# Designing a minibinder for a Streptomyces Knr4/Smi1-like protein

The target is a Knr4/Smi1-like domain-containing protein from Streptomyces.

Target sequence: MNEHARRLIEVLGTETTPPQQQDWSGIESELQVRLPDDYKEFIEHVGGGRVDGYLYILAPSSLNQHYDLAKSAAERVEVYEEIFEFEDKPAQLEPDGSRIIPWGTTDNGEWLFWRILPGQGPAEFAVLINEARGERWEFQKIGFAEYLTGVLQGEIQSEILSSAFPAGSHDFRKFTHTP

Starting binder sequence: DDSEILHQLLFILEKIEIKVLKRNKKKAKKNGTDSKKRPKSLKRYDKEFSDEVEEEFKKFLESQ

Modelled complex:
Amino acid sequence: MNEHARRLIEVLGTETTPPQQQDWSGIESELQVRLPDDYKEFIEHVGGGRVDGYLYILAPSSLNQHYDLAKSAAERVEVYEEIFEFEDKPAQLEPDGSRIIPWGTTDNGEWLFWRILPGQGPAEFAVLINEARGERWEFQKIGFAEYLTGVLQGEIQSEILSSAFPAGSHDFRKFTHTP
Amino acid sequence: DDSEILHQLLFILEKIEIKVLKRNKKKAKKNGTDSKKRPKSLKRYDKEFSDEVEEEFKKFLESQ
Repeated sequence: MNEHARRLIEVLGTETTPPQQQDWSGIESELQVRLPDDYKEFIEHVGGGRVDGYLYILAPSSLNQHYDLAKSAAERVEVYEEIFEFEDKPAQLEPDGSRIIPWGTTDNGEWLFWRILPGQGPAEFAVLINEARGERWEFQKIGFAEYLTGVLQGEIQSEILSSAFPAGSHDFRKFTHTP
Repeated sequence: DDSEILHQLLFILEKIEIKVLKRNKKKAKKNGTDSKKRPKSLKRYDKEFSDEVEEEFKKFLESQ
């Protein structure tokens, strides 16, 4: 297992399940990108869910479209195309061919993305965060699992995410059909 | 569940905000005060925004 994915699982204090089969080639074809190993392995061993009652890790084939990786990606393309007609892009998205793909969202409407530049492999994708209903963006040149681990352990502090996050004791609740 | 309803409401809110921002940008350009920045928070939550949010939330909740 990817070392960053393993550490994130440990920090969350969640039990792994037998790996869930995912059609990554189909998902990656739809997104037109290869996804990072830390994310794929986290999803396969744990799945998508809610971190500390606040931050949702998106997953493929989710029943709720707002937690679905591919549907959220399509939605965010349309949303930011409209926003950037009247708002400047953050510097991290100014290069031609730059992309964002969401991997997380929050109960306050923040969105967390991979920021992808042309020619980058999936191990090089960085984290980019947009505030809820606002023009602030935050950038961290590290991967999905390293970022979340850093935030959960207090090594990374976000000016955008809720000041109540992370919680004092970490919790992960996998997406379910019923409570 | 409550999370599903919350995130749908957040998306509705976002769509209304974009609609209002486009409308306000069009007014500002017509008046010669155009800017590529989002309006300040006061303009963002004006009565037109609040009324449209209330209307769309009612529609969504009634459809559940």

All structures and outcomes here are computed predictions rather than measurements, and real binding may differ.

## Round 1

With methionine in place of Ile18, is the binder predicted to bind less or more avidly than the reference (the best design so far, here the starting one)?

Result: Less avidly. Ile18, on the binder's first helix, rests against the target's Glu82 and Ile83, whereas the methionine variant cannot be placed with confidence. A rigid, branched side chain may fit here better than a flexible one.

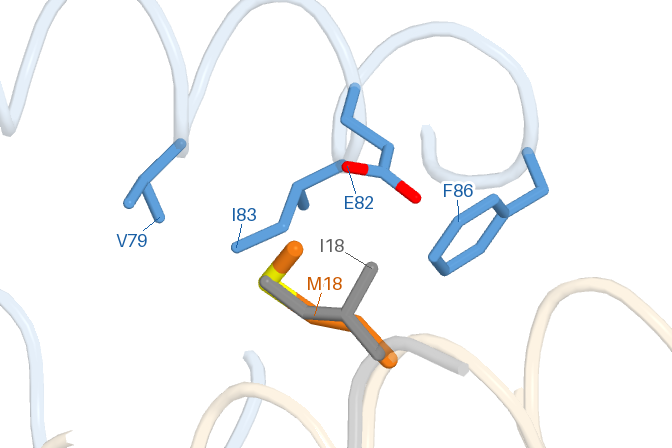
Methionine (orange) in place of Ile18 (gray), with target residues Val79, Glu82, Ile83 and Phe86 in blue. Each close-up shows one of several predicted models, with close polar atoms joined by dashes; the description keeps to bonds found in a majority of the models.

## Round 2

Would you expect leucine in place of Arg44 to help this binder engage the target?

Result: No, predicted engagement seems unaffected. Neither side chain at this loop position touches the target consistently. Binder Lys22 gains a salt bridge to target Glu85, but the reference stays.

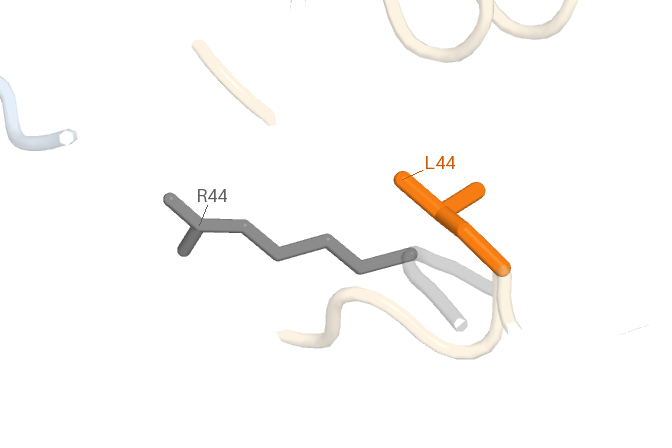
Leucine in place of Arg44, with the old binder overlaid on the new pose and no target residue near enough to draw.

## Round 3

Does lysine in place of Arg38, with alanine in place of Arg44, represent an improvement in predicted binding?

Result: No; it is about the same. The binder's loop residue Arg38 forms a salt bridge with target Glu87 and both touches and hydrogen-bonds to Gly134. Lysine keeps only the Glu87 contacts, and binder Lys36 loses its bridge to target Asp88. Ala44 has no lasting partner.

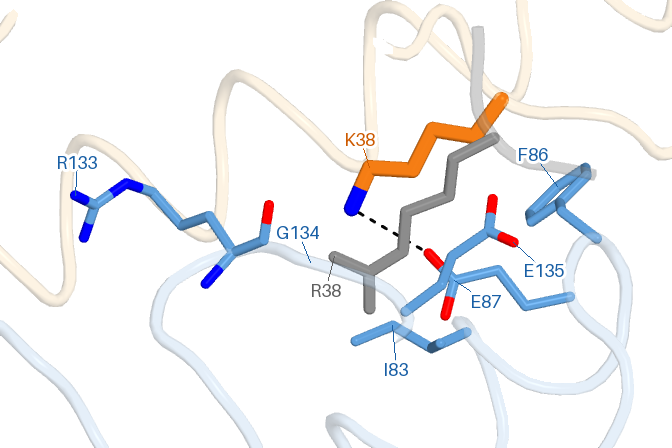
Lysine in place of Arg38, with target residues including Glu87 and Gly134.

## Round 4

With alanine in place of Glu17, should the binder be expected to bind less or more avidly than the reference?

Result: About equally avidly. Both side chains on the first helix lie against target Arg133. Elsewhere, gains and losses may offset each other: for example, the salt bridge to target Glu87 passes from binder Arg38 to Arg44.

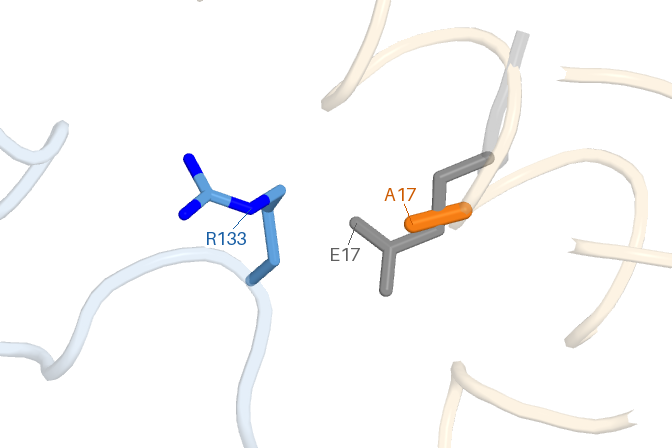
Alanine in place of Glu17, with target Arg133.

## Round 5

Would you expect lysine in place of Arg38, with glutamine in place of Arg44, to help engagement?

Result: No, the pair should hinder it. Arg38 holds target Glu87 and Gly134 in the reference, but this variant has no reliable pose. It differs from the round 3 variant only at position 44, which apparently matters despite lacking a steady contact in the reference.

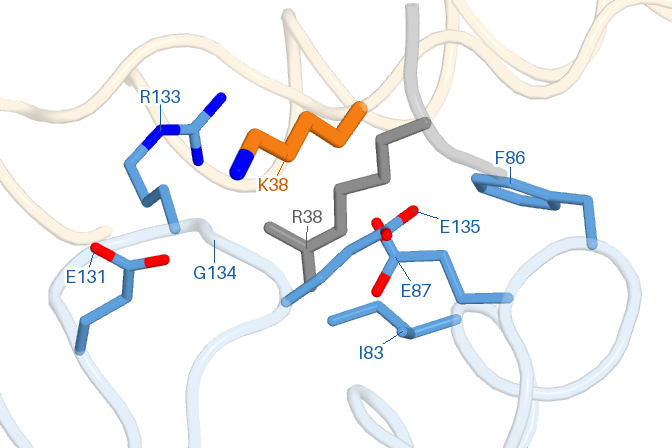
Lysine in place of Arg38, with target residues including Glu87, Arg133 and Gly134.

## Round 6

Does serine in place of His7 improve predicted binding?

Result: No, it is a large regression. His7, early in the binder's first helix, nestles among target Tyr56, His66 and Tyr67 and hydrogen-bonds to Asp107. No convincing complex emerges with serine, which is probably too small to fill this aromatic site.

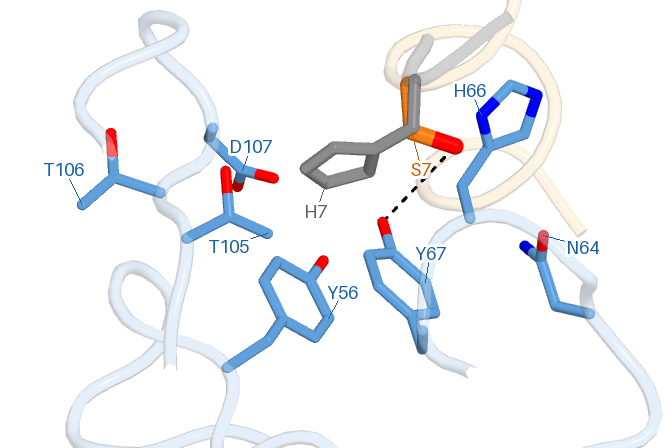
Serine in place of His7, with target residues including Tyr56, His66, Tyr67 and Asp107.

## Round 7

Is the variant with asparagine in place of His7 predicted to bind less or more avidly than the reference?

Result: Far less avidly, and its placement is uncertain. Asparagine can mimic some of histidine's hydrogen bonding but has no ring to set against target Tyr56, His66 and Tyr67. Together with serine, it suggests that polarity alone is insufficient here.

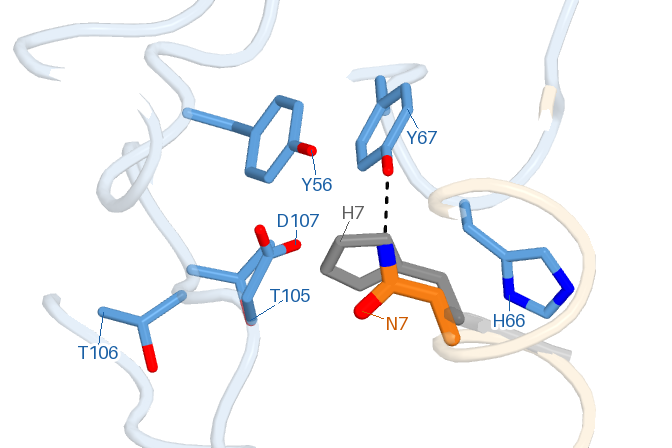
Asparagine in place of His7, with target residues including Tyr56, His66, Tyr67 and Asp107.

## Round 8

Would you expect threonine in place of Phe11, with arginine in place of Lys22, to help engagement?

Result: No, they should hinder it. On the binder's first helix, Phe11 leans on target Glu75, while Lys22 pairs with target Glu82 and touches Phe86. The variant gives no trustworthy pose. Losing the broad phenyl surface could matter, but the edits cannot be judged separately.

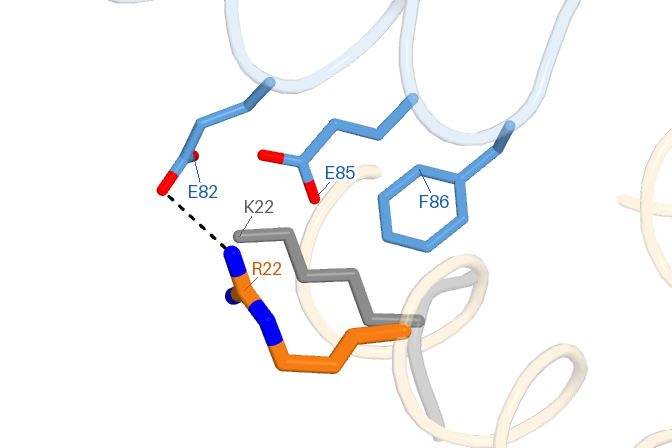
Arginine in place of Lys22, with target Glu82, Glu85 and Phe86.

## Round 9

Does phenylalanine in place of Leu21 represent an improvement in modelled binding?

Result: No, a regression. Both side chains reach from the helix to target Phe86, while binder Lys36 loses its salt bridge to target Asp88. That loss also occurs in neutral rounds, so it explains little; a bulky, rigid ring may simply fit less well.

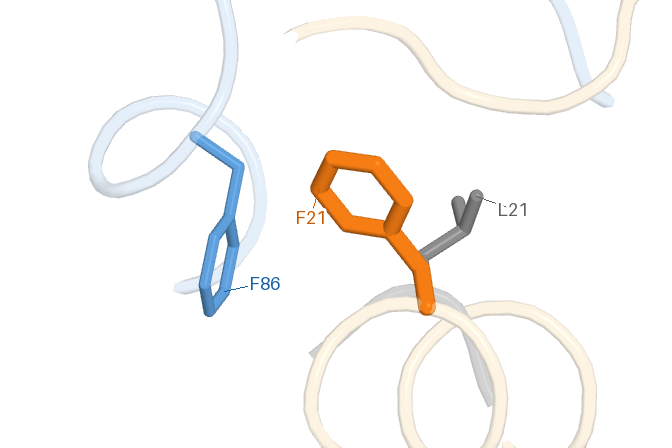
Phenylalanine in place of Leu21, with target Phe86.

## Round 10

With only alanine in place of Arg44, is the binder predicted to bind less or more avidly?

Result: Far more avidly, and this becomes the reference. Position 44 still has no steady contact, but binder Arg38 now lies against target Arg133, and Pro39 and Lys40 hydrogen-bond to that arginine through their backbones. Some contacts lapse, including binder Leu10 against target Asn108.

Alanine may let the loop settle differently, a benefit leucine does not bring. The round 3 variant also has Ala44, so its lysine at position 38 appears to cancel the gain.

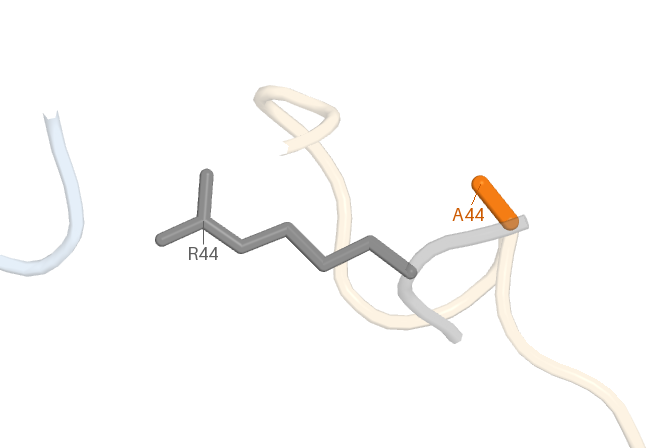
Alanine in place of Arg44, with the old binder overlaid on the new pose and no target residue near enough to draw.

## Round 11

Would you expect methionine in place of Leu21, with glutamine in place of Lys25, to help engagement?

Result: Yes, they should help, and both join Ala44 in the reference. The two helix positions keep touching target Phe86, and Gln25 adds a hydrogen bond to the backbone of target Glu85. Binder Arg38 gains contacts with target Phe86 and the Gly134 backbone. Flexible methionine may mould to the ring while glutamine's amide anchors beside it, but neither edit can be credited alone.

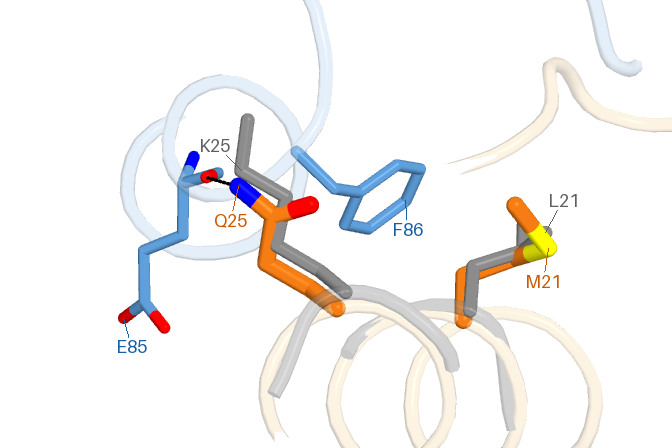
Methionine in place of Leu21 and glutamine in place of Lys25, with target Glu85 and Phe86.

## Round 12

Does aspartate in place of Glu14, with arginine in place of Ser41, improve predicted binding?

Result: No, it is a large regression. In the reference, Glu14 on the helix forms a salt bridge with target Arg76, and Ser41 in the loop has no regular partner. The variant cannot be positioned reliably, and this round cannot apportion the loss.

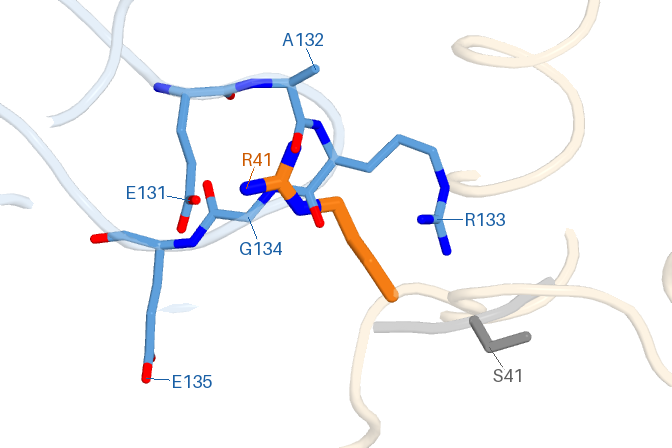
Arginine in place of Ser41, overlaid on the earlier design's pose, with target residues Glu131 through Glu135.

## Round 13

With aspartate in place of Glu17, is the binder expected to bind less or more avidly than the reference?

Result: Far less avidly. Glu17 now forms a salt bridge with target Arg133, and aspartate keeps it. Despite new contacts elsewhere, binder Ile18 loses target Phe86, and binder Lys22 and Gln25 lose their bonds to target Glu85. Holding the bridge with a shorter side chain may pull the helix out of position.

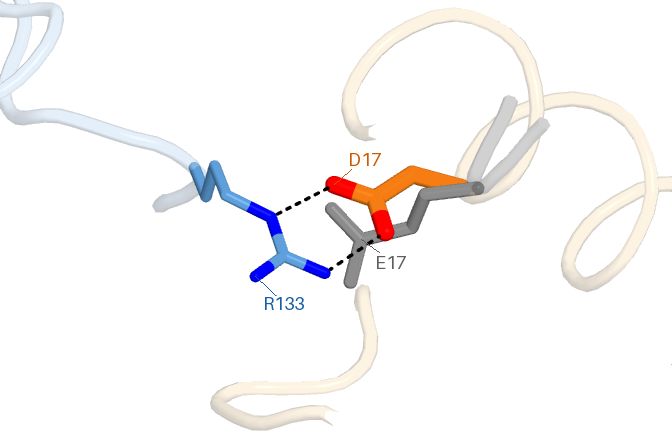
Aspartate in place of Glu17, with target Arg133.

## Round 14

Would you expect tyrosine in place of Leu10, with arginine in place of Ser41, to help engagement?

Result: No, they should hinder it greatly. Leu10, on the helix, only grazes the target from Thr106 to Gly109, and Ser41 makes no lasting contact. Tyrosine might crowd that stretch, but with two edits and no dependable pose, the cause stays open.

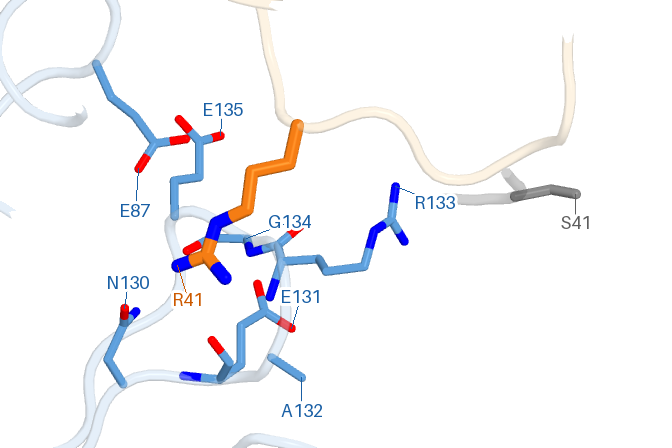
Arginine in place of Ser41, overlaid on the earlier design's pose, with target residues including Glu87, Arg133 and Gly134.

## Round 15

Does arginine in place of Ser41, on its own, represent an improvement in predicted binding?

Result: No, a large regression. Unlike serine, arginine reaches the target, pairing with Glu87 and hydrogen-bonding to the Gly134 backbone. However, binder Glu17, Ile18 and Lys22 lose contacts with target Arg133, Phe86 and Glu85, respectively. The new arginine may intrude on the site that binder Arg38 uses and unsettle the helix.

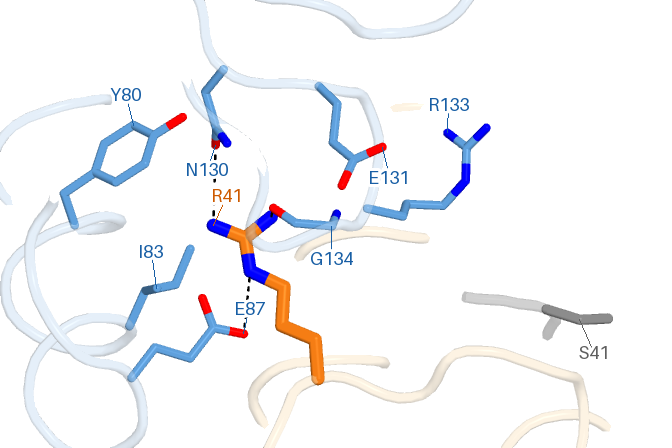
Arginine in place of Ser41, with the old binder overlaid on the new pose and target residues including Glu87 and Gly134.

## Round 16

With aspartate in place of both Glu14 and Glu17, is the binder predicted to bind less or more avidly?

Result: Far less avidly. The salt bridges to target Arg76 and Arg133 survive, but Asp14 sits near the negative charge of target Glu75. Binder Ile18 and Lys22 again lose target Phe86 and Glu85, suggesting that the shorter acids keep their partners at a cost farther along the helix.

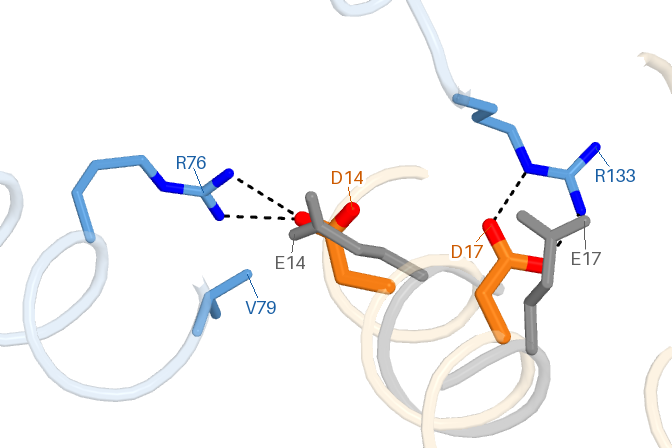
Aspartate in place of Glu14 and Glu17, with target Arg76, Val79 and Arg133.

## Round 17

Would you expect aspartate in place of Glu14, with serine in place of Val20, to help engagement?

Result: No, they should hinder it severely. Helix position 20 makes no consistent contact with either side chain. Asp14 still pairs with target Arg76 but lies near Glu75, and binder Glu17 loses its bridge to target Arg133. Charge repulsion is a plausible contributor, while serine's share is unknown.

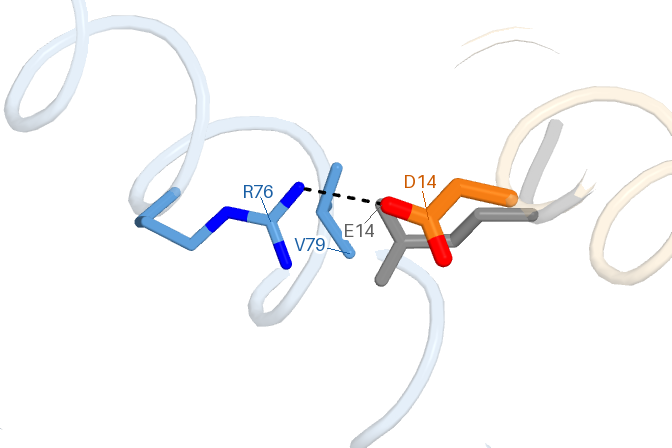
Aspartate in place of Glu14, with target Arg76 and Val79.

## Round 18

Does aspartate in place of Glu14, on its own, improve computed binding?

Result: No, it is a large regression, so this edit could account for the loss in each pair containing it. Asp14 keeps target Arg76 but again approaches Glu75, while binder Glu17 and Ile18 lose contacts with target Arg133 and Phe86. Glutamate's extra carbon probably lets it reach the arginine without displacing the helix.

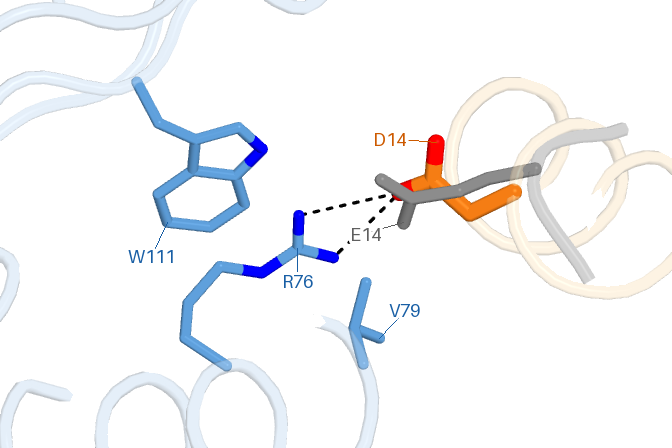
Aspartate in place of Glu14, with target Arg76, Val79 and Trp111.

## What this target wants from a binder

The best design comes from round 11 and is predicted to bind far better than the start. It carries methionine in place of Leu21, glutamine in place of Lys25 and alanine in place of Arg44.

Final binder sequence: DDSEILHQLLFILEKIEIKVMKRNQKKAKKNGTDSKKRPKSLKAYDKEFSDEVEEEFKKFLESQ

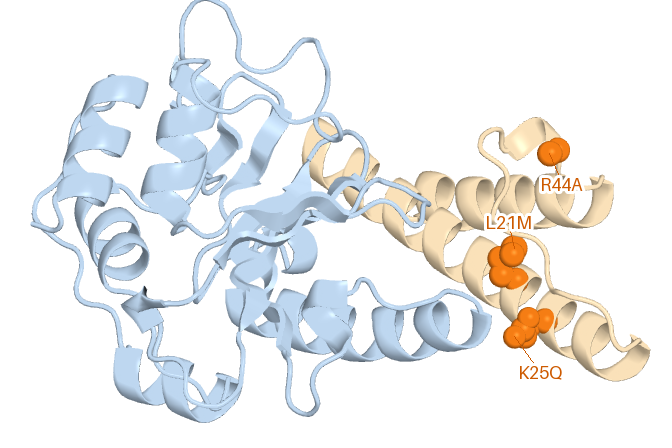
The final complex, with the target pale blue, the binder pale orange, and the changed side chains Met21, Gln25 and Ala44 as orange spheres.

The predictions favor an interface carried by the binder's first helix and a later loop. Early in the helix, they favor histidine at position 7, setting a ring among target Tyr56, His66 and Tyr67 and a hydrogen bond toward Asp107. In the middle, they favor glutamates at 14 and 17, long enough to reach target Arg76 and Arg133, although the starting design tolerates alanine at 17. Around target Phe86, they favor branched Ile18 and the combination of flexible Met21 and polar Gln25. Binder Phe11 and Lys22 are worth keeping, though they are tested only together.

In the loop, the predictions favor Arg38 against target Glu87 and Gly134, and a small alanine at 44, which may help the backbone at 39 and 40 meet target Arg133.

They disfavor serine or asparagine at binder position 7, aspartate at 14 or 17, methionine at 18, phenylalanine at 21, lysine at 38 and arginine at 41. Keeping or adding a salt bridge is not enough to preserve predicted binding when contacts along the rest of the helix are lost.